# Minibinder design review: an Actinomycetes carrier domain-containing protein

The target was a carrier domain-containing protein from Actinomycetes, or possibly one domain of it.

Target sequence: MTQQTVTTAVEYHAQVSQIVNEELELEDGELTDSGHFIDDYDSDSLSLITVVSRIEKELGVAIPKTELGELFNLRLLVDAVVQYAKERADG

Starting binder sequence: SPEGMPREEKIERFVFHLEVSYGLALQEGSGPVARLYKKFKKDAKRRKKKYPEIFAEAERRFKKKLAAAKKAAAKQ

The two are predicted to dock like this:
């Protein structure tokens, strides 16, 4: 694979951040890597489910349901996306 | 937003929500994970009150999926 087009951890961070910002209706600068989705943003749990559904549909990355309950902030969510994107791409 | 979804899409989201809640209930939760589980439980009660027929259908589908998964695991 050449370096002409690479989906990297940085690109996934940007894409997941956009989905989270849109679904949680957050303003620029409000979302941080360590902010707890419930404690810091008062998120509706169905909005969080929608975030995961959009990641699967738009980015093609499926995180096992048994692991979703541990992903309470952006850093954890992005790390899981990167992990499972590598498994999908590398085969 | 969830309130604007067609009925079938609401059912599918509620099924997914139940699947995540089941996984959370099985986990030894403390701190941040426990707070996520507590929120999921509270929101489920609110959704059940607001959309009782949709939530009932989602529960039926979730129980069917869970039974099928248990049967498949026993077969492996």
């Amino acid at each position: 694979m050449t370096q002409q087009t690479v989906t990297t951890a940085v690109e996934y961070h940007a894409q997941v951040s956009q989905i989270v910002n849109e679904e949680l209706e957050l303003e620029d600068g409000e979302l941080t890597d360590s902010g707890h989705f419930i404690d810091d943003y008062d998120s509706d749990s169905l909005s969080l489910i929608t975030v995961v559904s959009r990641i699967e549909k738009e980015l093609g990355v499926a995180i096992p349901k048994t692991e979703l309950g541990e992903l309470f902030n952006l850093r954890l969510l992005v790390d899981a996306v990167v992990q499972y994107a590598k498994e999908r791409a590398d085969g | 937003s969830p309130e604007g979804m067609p009925r079938e899409e609401k059912i599918e989201r509620f099924v997914f929500h139940l699947e995540v809640s089941y996984g959370l209930a099985l986990q030894e939760g403390s701190g941040p994970v426990a707070r996520l589980y507590k929120k999921f439980k509270k929101d489920a009660k609110r959704r059940k009150k607001k959309y009782p027929e949709i939530f009932a259908e989602a529960e039926r589908r979730f129980k069917k999926k869970l039974a099928a998964a248990k049967k498949a695991a026993a077969k492996q």

Every structure and binding outcome below came from prediction rather than measurement.

## 1. F16->D + R47->Y

For the F16->D + R47->Y mutant, predicted affinity improved greatly over the starting design, making it the incumbent. On binder helix 1, F16 had rested against target I49, V52, K65 and L68; the smaller aspartate reached only I49 and K65. On helix 2, Y47 replaced arginine's salt bridge to target D44 with a hydrogen bond, stayed against target L46 and also bonded to its backbone. Relief of crowding at 16 or a better fit at 47 could have been responsible.

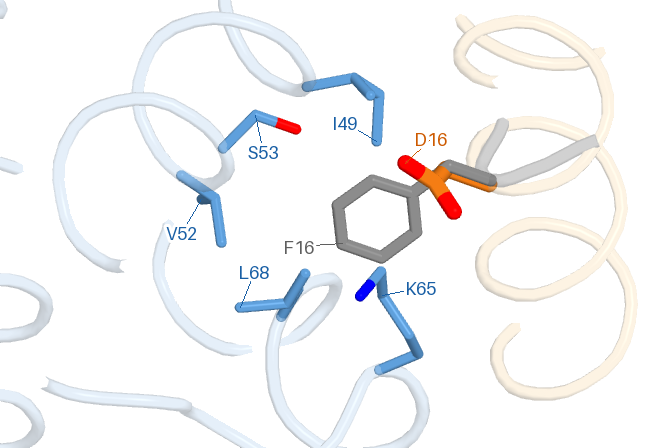
F16->D near target I49, V52, K65 and L68, with the old side chain gray, the new one orange and target residues blue. These views use one predicted model apiece and draw its polar contacts as dashes; the text follows the consensus of the predictions, so the two can differ.

## 2. G4->D + V33->S

Computed binding for G4->D + V33->S was essentially unaltered, and the incumbent stayed. Binder loop position 4 had no lasting target contact with either residue. On helix 2, S33 exchanged valine's packing against target F72 for a hydrogen bond to the backbone of target G69, possibly an even trade.

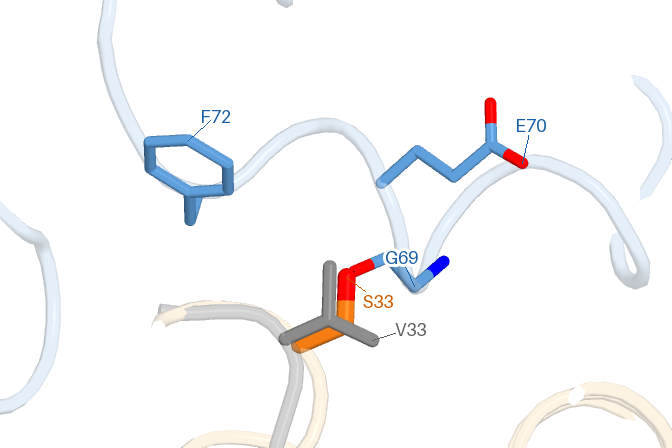
V33->S beside target G69, E70 and F72.

## 3. V20->F + K39->L

Introducing V20->F + K39->L was predicted to weaken binding greatly, and neither was kept. On helix 1, F20 added target V52 to valine's contacts with I49, K65 and L68. On helix 2, L39 kept target I38 and added S45. However, binder D16 and L24 lost their packing, and P32 lost its backbone hydrogen bond to target H36. The larger ring may have wedged the surfaces apart.

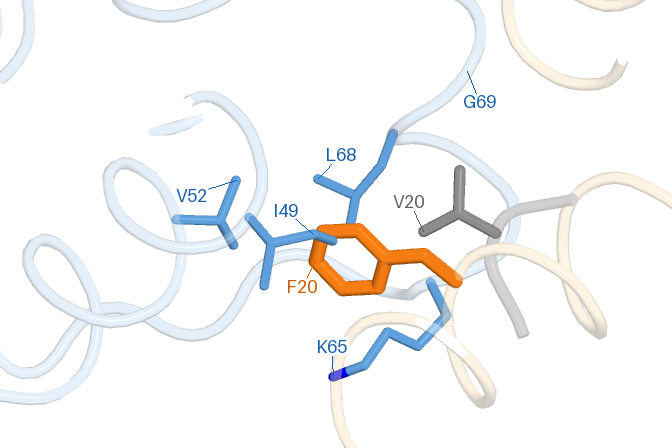
V20->F among target I49, V52, K65 and L68.

## 4. E19->K + Y47->H

For the E19->K + Y47->H mutant, modelled affinity declined, leaving the incumbent in place. E19 on helix 1 had touched target K65, whereas lysine found no steady partner, perhaps through charge repulsion. H47 retained the hydrogen bond to target D44 and the packing with L46, but not the bond to its backbone. New polar contacts formed elsewhere, while binder D16 and V20 both left the hydrophobic target residue I49.

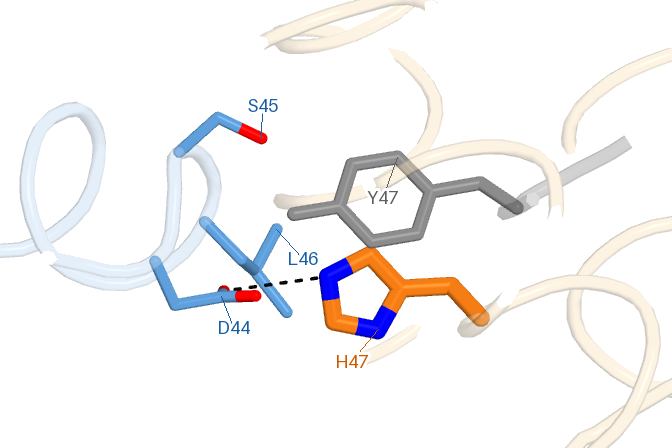
Y47->H beside target D44, S45 and L46.

## 5. V33->Y + F40->Y

The calculation for V33->Y + F40->Y gave weaker binding, and the pair was dropped. Y33 kept target F72 and added E70, while Y40, also on helix 2, met target S45 and I49 as phenylalanine had. Binder V20 lost target K65, and binder P32 lost its bond to target H36. Extra bulk at 33 or the burial of a hydroxyl at 40 might have been costly.

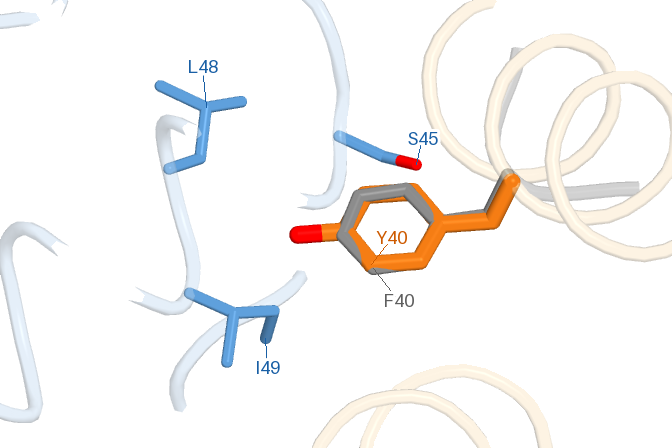
F40->Y near target S45, L48 and I49.

## 6. K10->L + G23->N

With K10->L + G23->N in helix 1, binding was expected to improve, and this mutant became the incumbent. Neither original residue had held a steady contact. L10 only grazed target L46, but N23 lay against target T66 and hydrogen-bonded to the backbone of target K65. Binder D16 gained a salt bridge to that lysine and binder Q27 a bond to the target T66 backbone, although D16 and V20 lost some packing. The new amide plausibly anchored this edge, but its effect was not isolated.

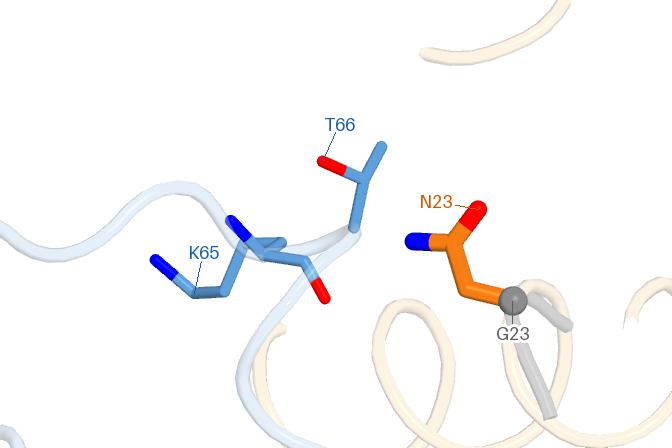
G23->N beside target K65 and T66.

## 7. P32->V + K39->Y

Predicted affinity fell for the P32->V + K39->Y mutant, which was set aside. On helix 2, V32 stayed against target F72 but lacked proline's backbone hydrogen bond to target H36. Y39 kept lysine's contacts with target I38 and D44, adding S45 and a bond to the S43 backbone. Binder V20, L24 and V33 lost target L68, G69 and F72 respectively, suggesting that the local gains came with poorer seating overall.

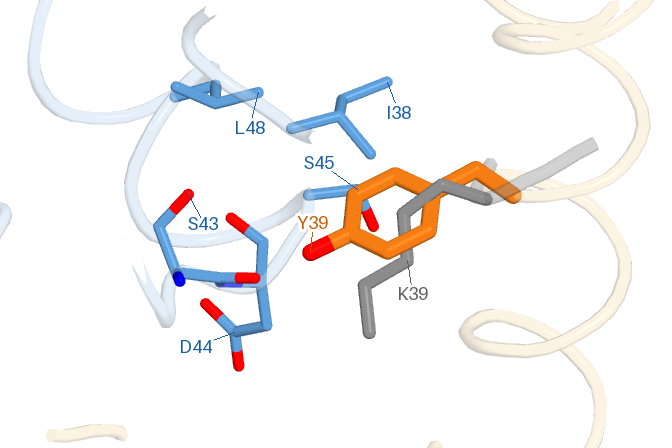
K39->Y near target I38, S43, D44 and S45.

## 8. D16->L + D43->N

Tighter binding was computed for D16->L + D43->N, which became the incumbent. L16 gave up the salt bridge to target K65 but still touched it, and reached target I49 and V52, natural partners for an aliphatic side chain. On helix 2, N43 preserved aspartate's hydrogen bonds to the side chain and backbone of target S45 while removing a negative charge near target D44. Binder R13 also engaged target T50, and binder Y47 lost its bond to the target L46 backbone. Either substitution could have supplied the gain.

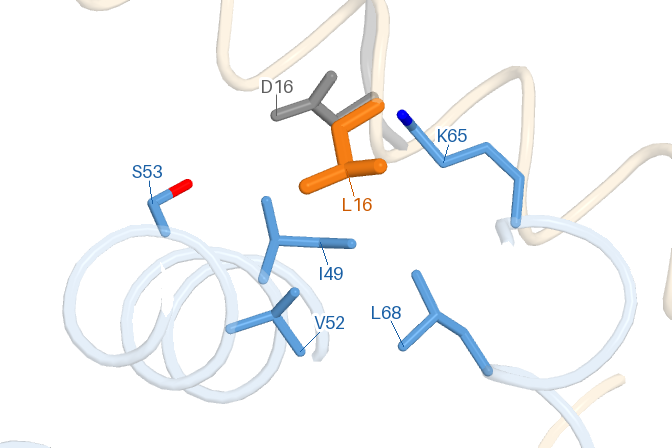
D16->L among target I49, V52, K65 and L68.

## 9. L16->Y + R35->L

Once L16->Y + R35->L was introduced, predicted binding weakened sharply, and the incumbent stood. L16 had fitted against target I49, V52 and K65, and R35 on helix 2 had formed a salt bridge with target D39. The mutant could not be placed reliably on the target, so no new contacts were available to explain the result. Crowding by the tyrosine ring was one possibility.

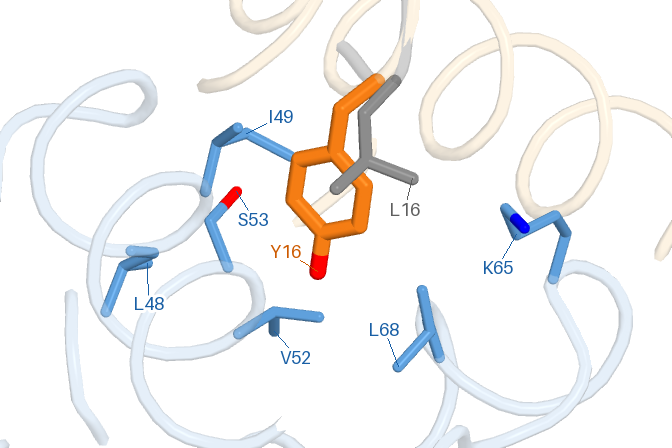
L16->Y laid onto the earlier design's pose, near target I49, V52, K65 and L68.

## 10. F40->N + Y47->E

For the F40->N + Y47->E mutant, computed affinity declined steeply, and neither substitution was retained. Its bound arrangement was also too uncertain to interpret. Asparagine removed the ring that had covered target S45 and I49, and glutamate put a negative charge where tyrosine had bonded to target D44. Lost hydrophobic packing and charge repulsion were both plausible causes.

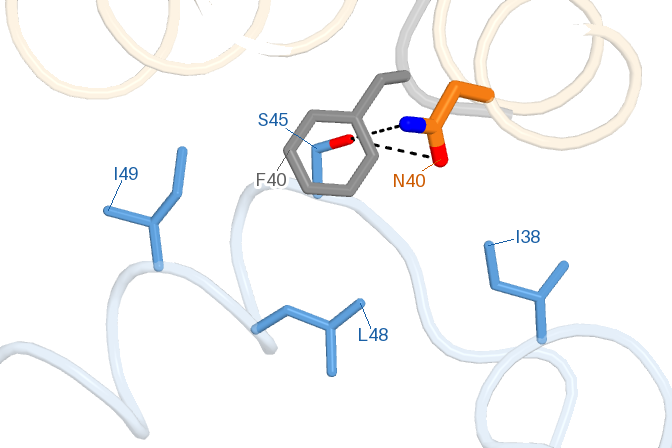
F40->N with target I38, S45, L48 and I49.

## 11. H17->L + S21->I

Modelling H17->L + S21->I gave weaker binding, so the incumbent remained. On helix 1, L17 kept histidine's contact with target I49 but lost both the packing and the hydrogen bond with target S45. Position 21 had no steady contact before or after, and binder V20 slipped off target I49. Leucine's inability to pair with the serine hydroxyl offered the simplest explanation.

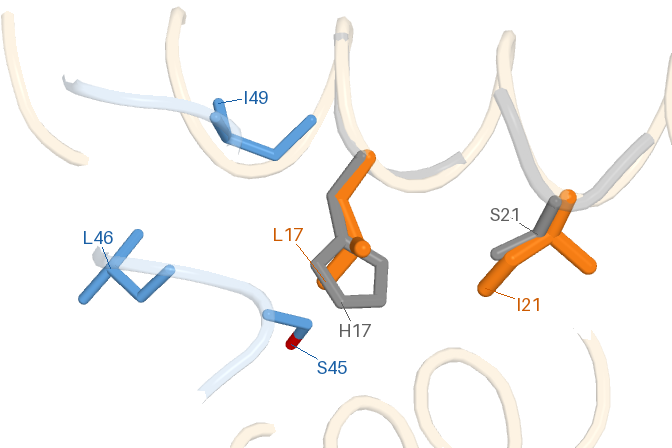
H17->L + S21->I with target S45, L46 and I49.

## 12. N23->Y + R35->L

With N23->Y + R35->L introduced, binding was predicted to stay about the same, and the incumbent was kept. Y23 maintained contact with target T66 and added K65. L35 lost the salt bridge to target D39 but lay across H36, I38 and D39, so broader packing may have compensated. Because R35->L was tolerated here, L16->Y became the likelier cause of the decline in mutant 9.

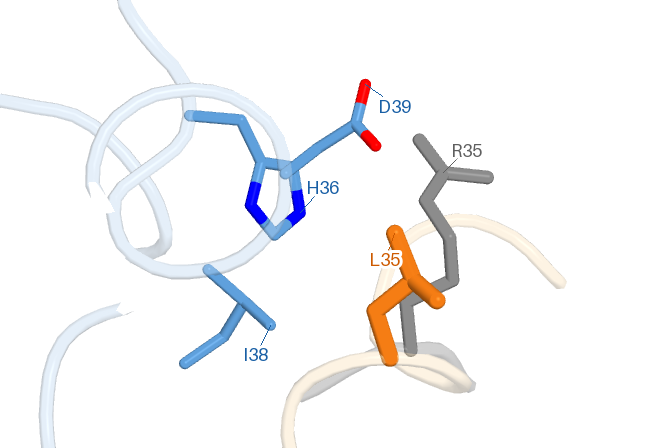
R35->L beside target H36, I38 and D39.

## 13. P32->K + F40->I

Expected affinity dropped greatly for the P32->K + F40->I mutant, which was discarded. K32 lost proline's contacts with target H36 and F72 and merely brushed G69. I40 lost target I49 and hardly reached S45. Binder R13, L16 and V20 also shed hydrophobic contacts, suggesting that changes on helix 2 had loosened helix 1 as well.

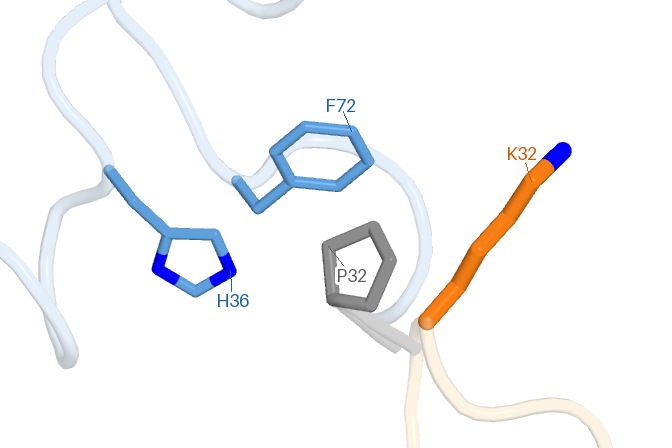
P32->K near target H36 and F72.

## 14. F40->H + R46->G

Much weaker binding was computed for F40->H + R46->G, and the incumbent held. H40 still met target S45 and I49, though with a smaller, more polar ring. Glycine removed the salt bridge from binder R46 to target D44 and may have destabilized helix 2. Despite new contacts at binder E19 and V33, L16 lost target V52 and V20 lost target L68.

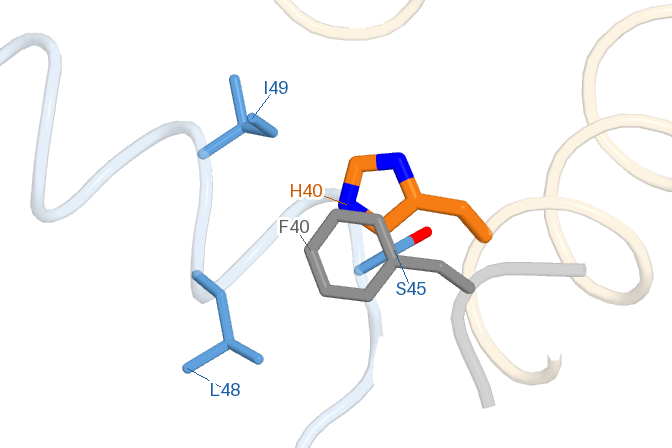
F40->H near target S45, L48 and I49.

## 15. K39->I + R46->K

Putting K39->I + R46->K into the binder was predicted to weaken binding severely, and the pair was not adopted. In the incumbent, K39 touched target I38, formed a salt bridge with D42 and bonded to the S43 backbone; isoleucine kept only I38. K46 preserved the positive charge but not the salt bridge to target D44, perhaps for lack of arginine's reach. Binder L24 and P32 also lost their contacts.

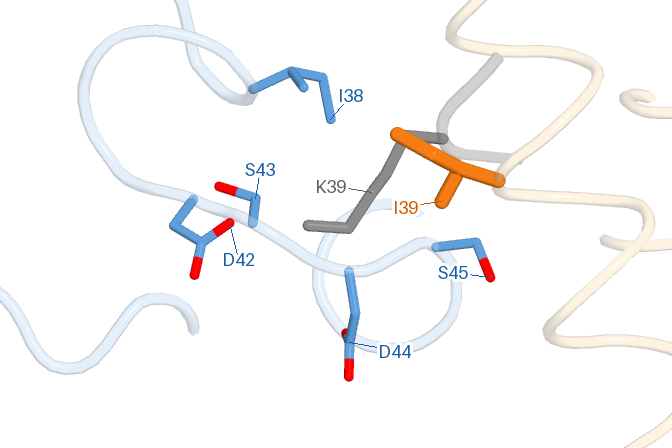
K39->I near target I38, D42 and S43.

## 16. N23->Y + L36->Y

For the N23->Y + L36->Y mutant, predicted affinity declined, and the incumbent was unchanged. Y23 again touched target K65 and T66. On helix 2, Y36 kept leucine's contacts with target I38 and G69, adding L48, F72 and a bond to the L71 backbone. Yet binder L16, V20 and L24 lost target V52, L68 and G69 respectively. Since N23->Y had been tolerated in mutant 12, the bulk at 36 was the likelier cause, perhaps by lifting helix 1 away.

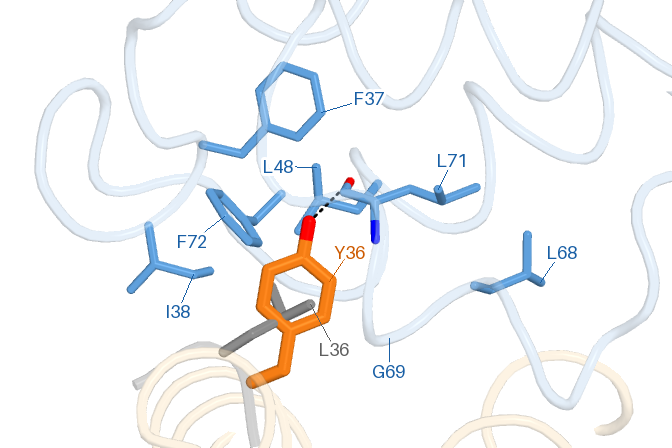
L36->Y among target I38, L48, G69, L71 and F72.

## The best design

Mutant 8 ranked highest, with predicted binding far better than that of the starting design. It carried K10->L + F16->L + G23->N + D43->N + R47->Y.

Final sequence: SPEGMPREELIERFVLHLEVSYNLALQEGSGPVARLYKKFKKNAKRYKKKYPEIFAEAERRFKKKLAAAKKAAAKQ

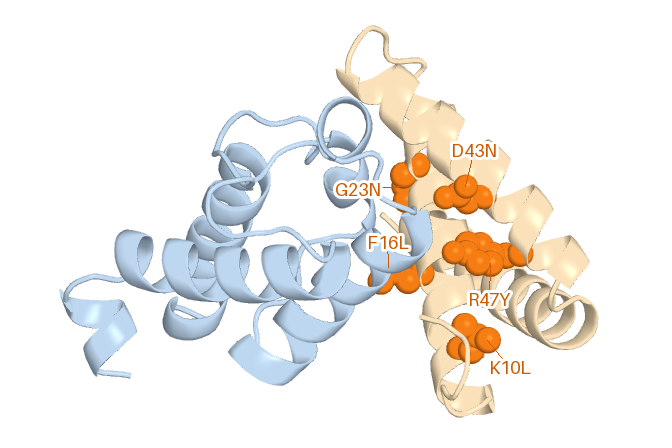
The whole final complex, with the target pale blue, the binder pale orange and side chains that differ from the start as orange spheres.

## What the target wants from a binder

The predictions favored a closely fitted hydrophobic center, although paired substitutions left each position's preference an inference. Medium-sized aliphatic side chains, binder L16 and V20, suited the patch formed by target I49, V52 and L68. Binder L36 suited target I38 and G69, and binder F40 covered target S45 and I49. Every mutant that replaced F40, whether with tyrosine, asparagine, isoleucine or histidine, ranked lower.

Around target D42 to L46, the models favored specific polar partners: binder H17 and N43 for target S45, binder K39 for target D42 and S43, and binder R46 and Y47 for target D44. At the edges, they favored binder P32 against target H36 and F72, and a side chain at 23 able to reach target T66. Binder positions 4, 23, 33 and 35 accepted some variation.

The predictions argued against aromatic rings at binder 16, 20 and 36, against replacing P32, F40 or R46, and against hydrophobic replacements for H17 or K39. Larger side chains often gained contacts of their own while their neighbors lost theirs, so the favored designs were those that kept both helices seated together.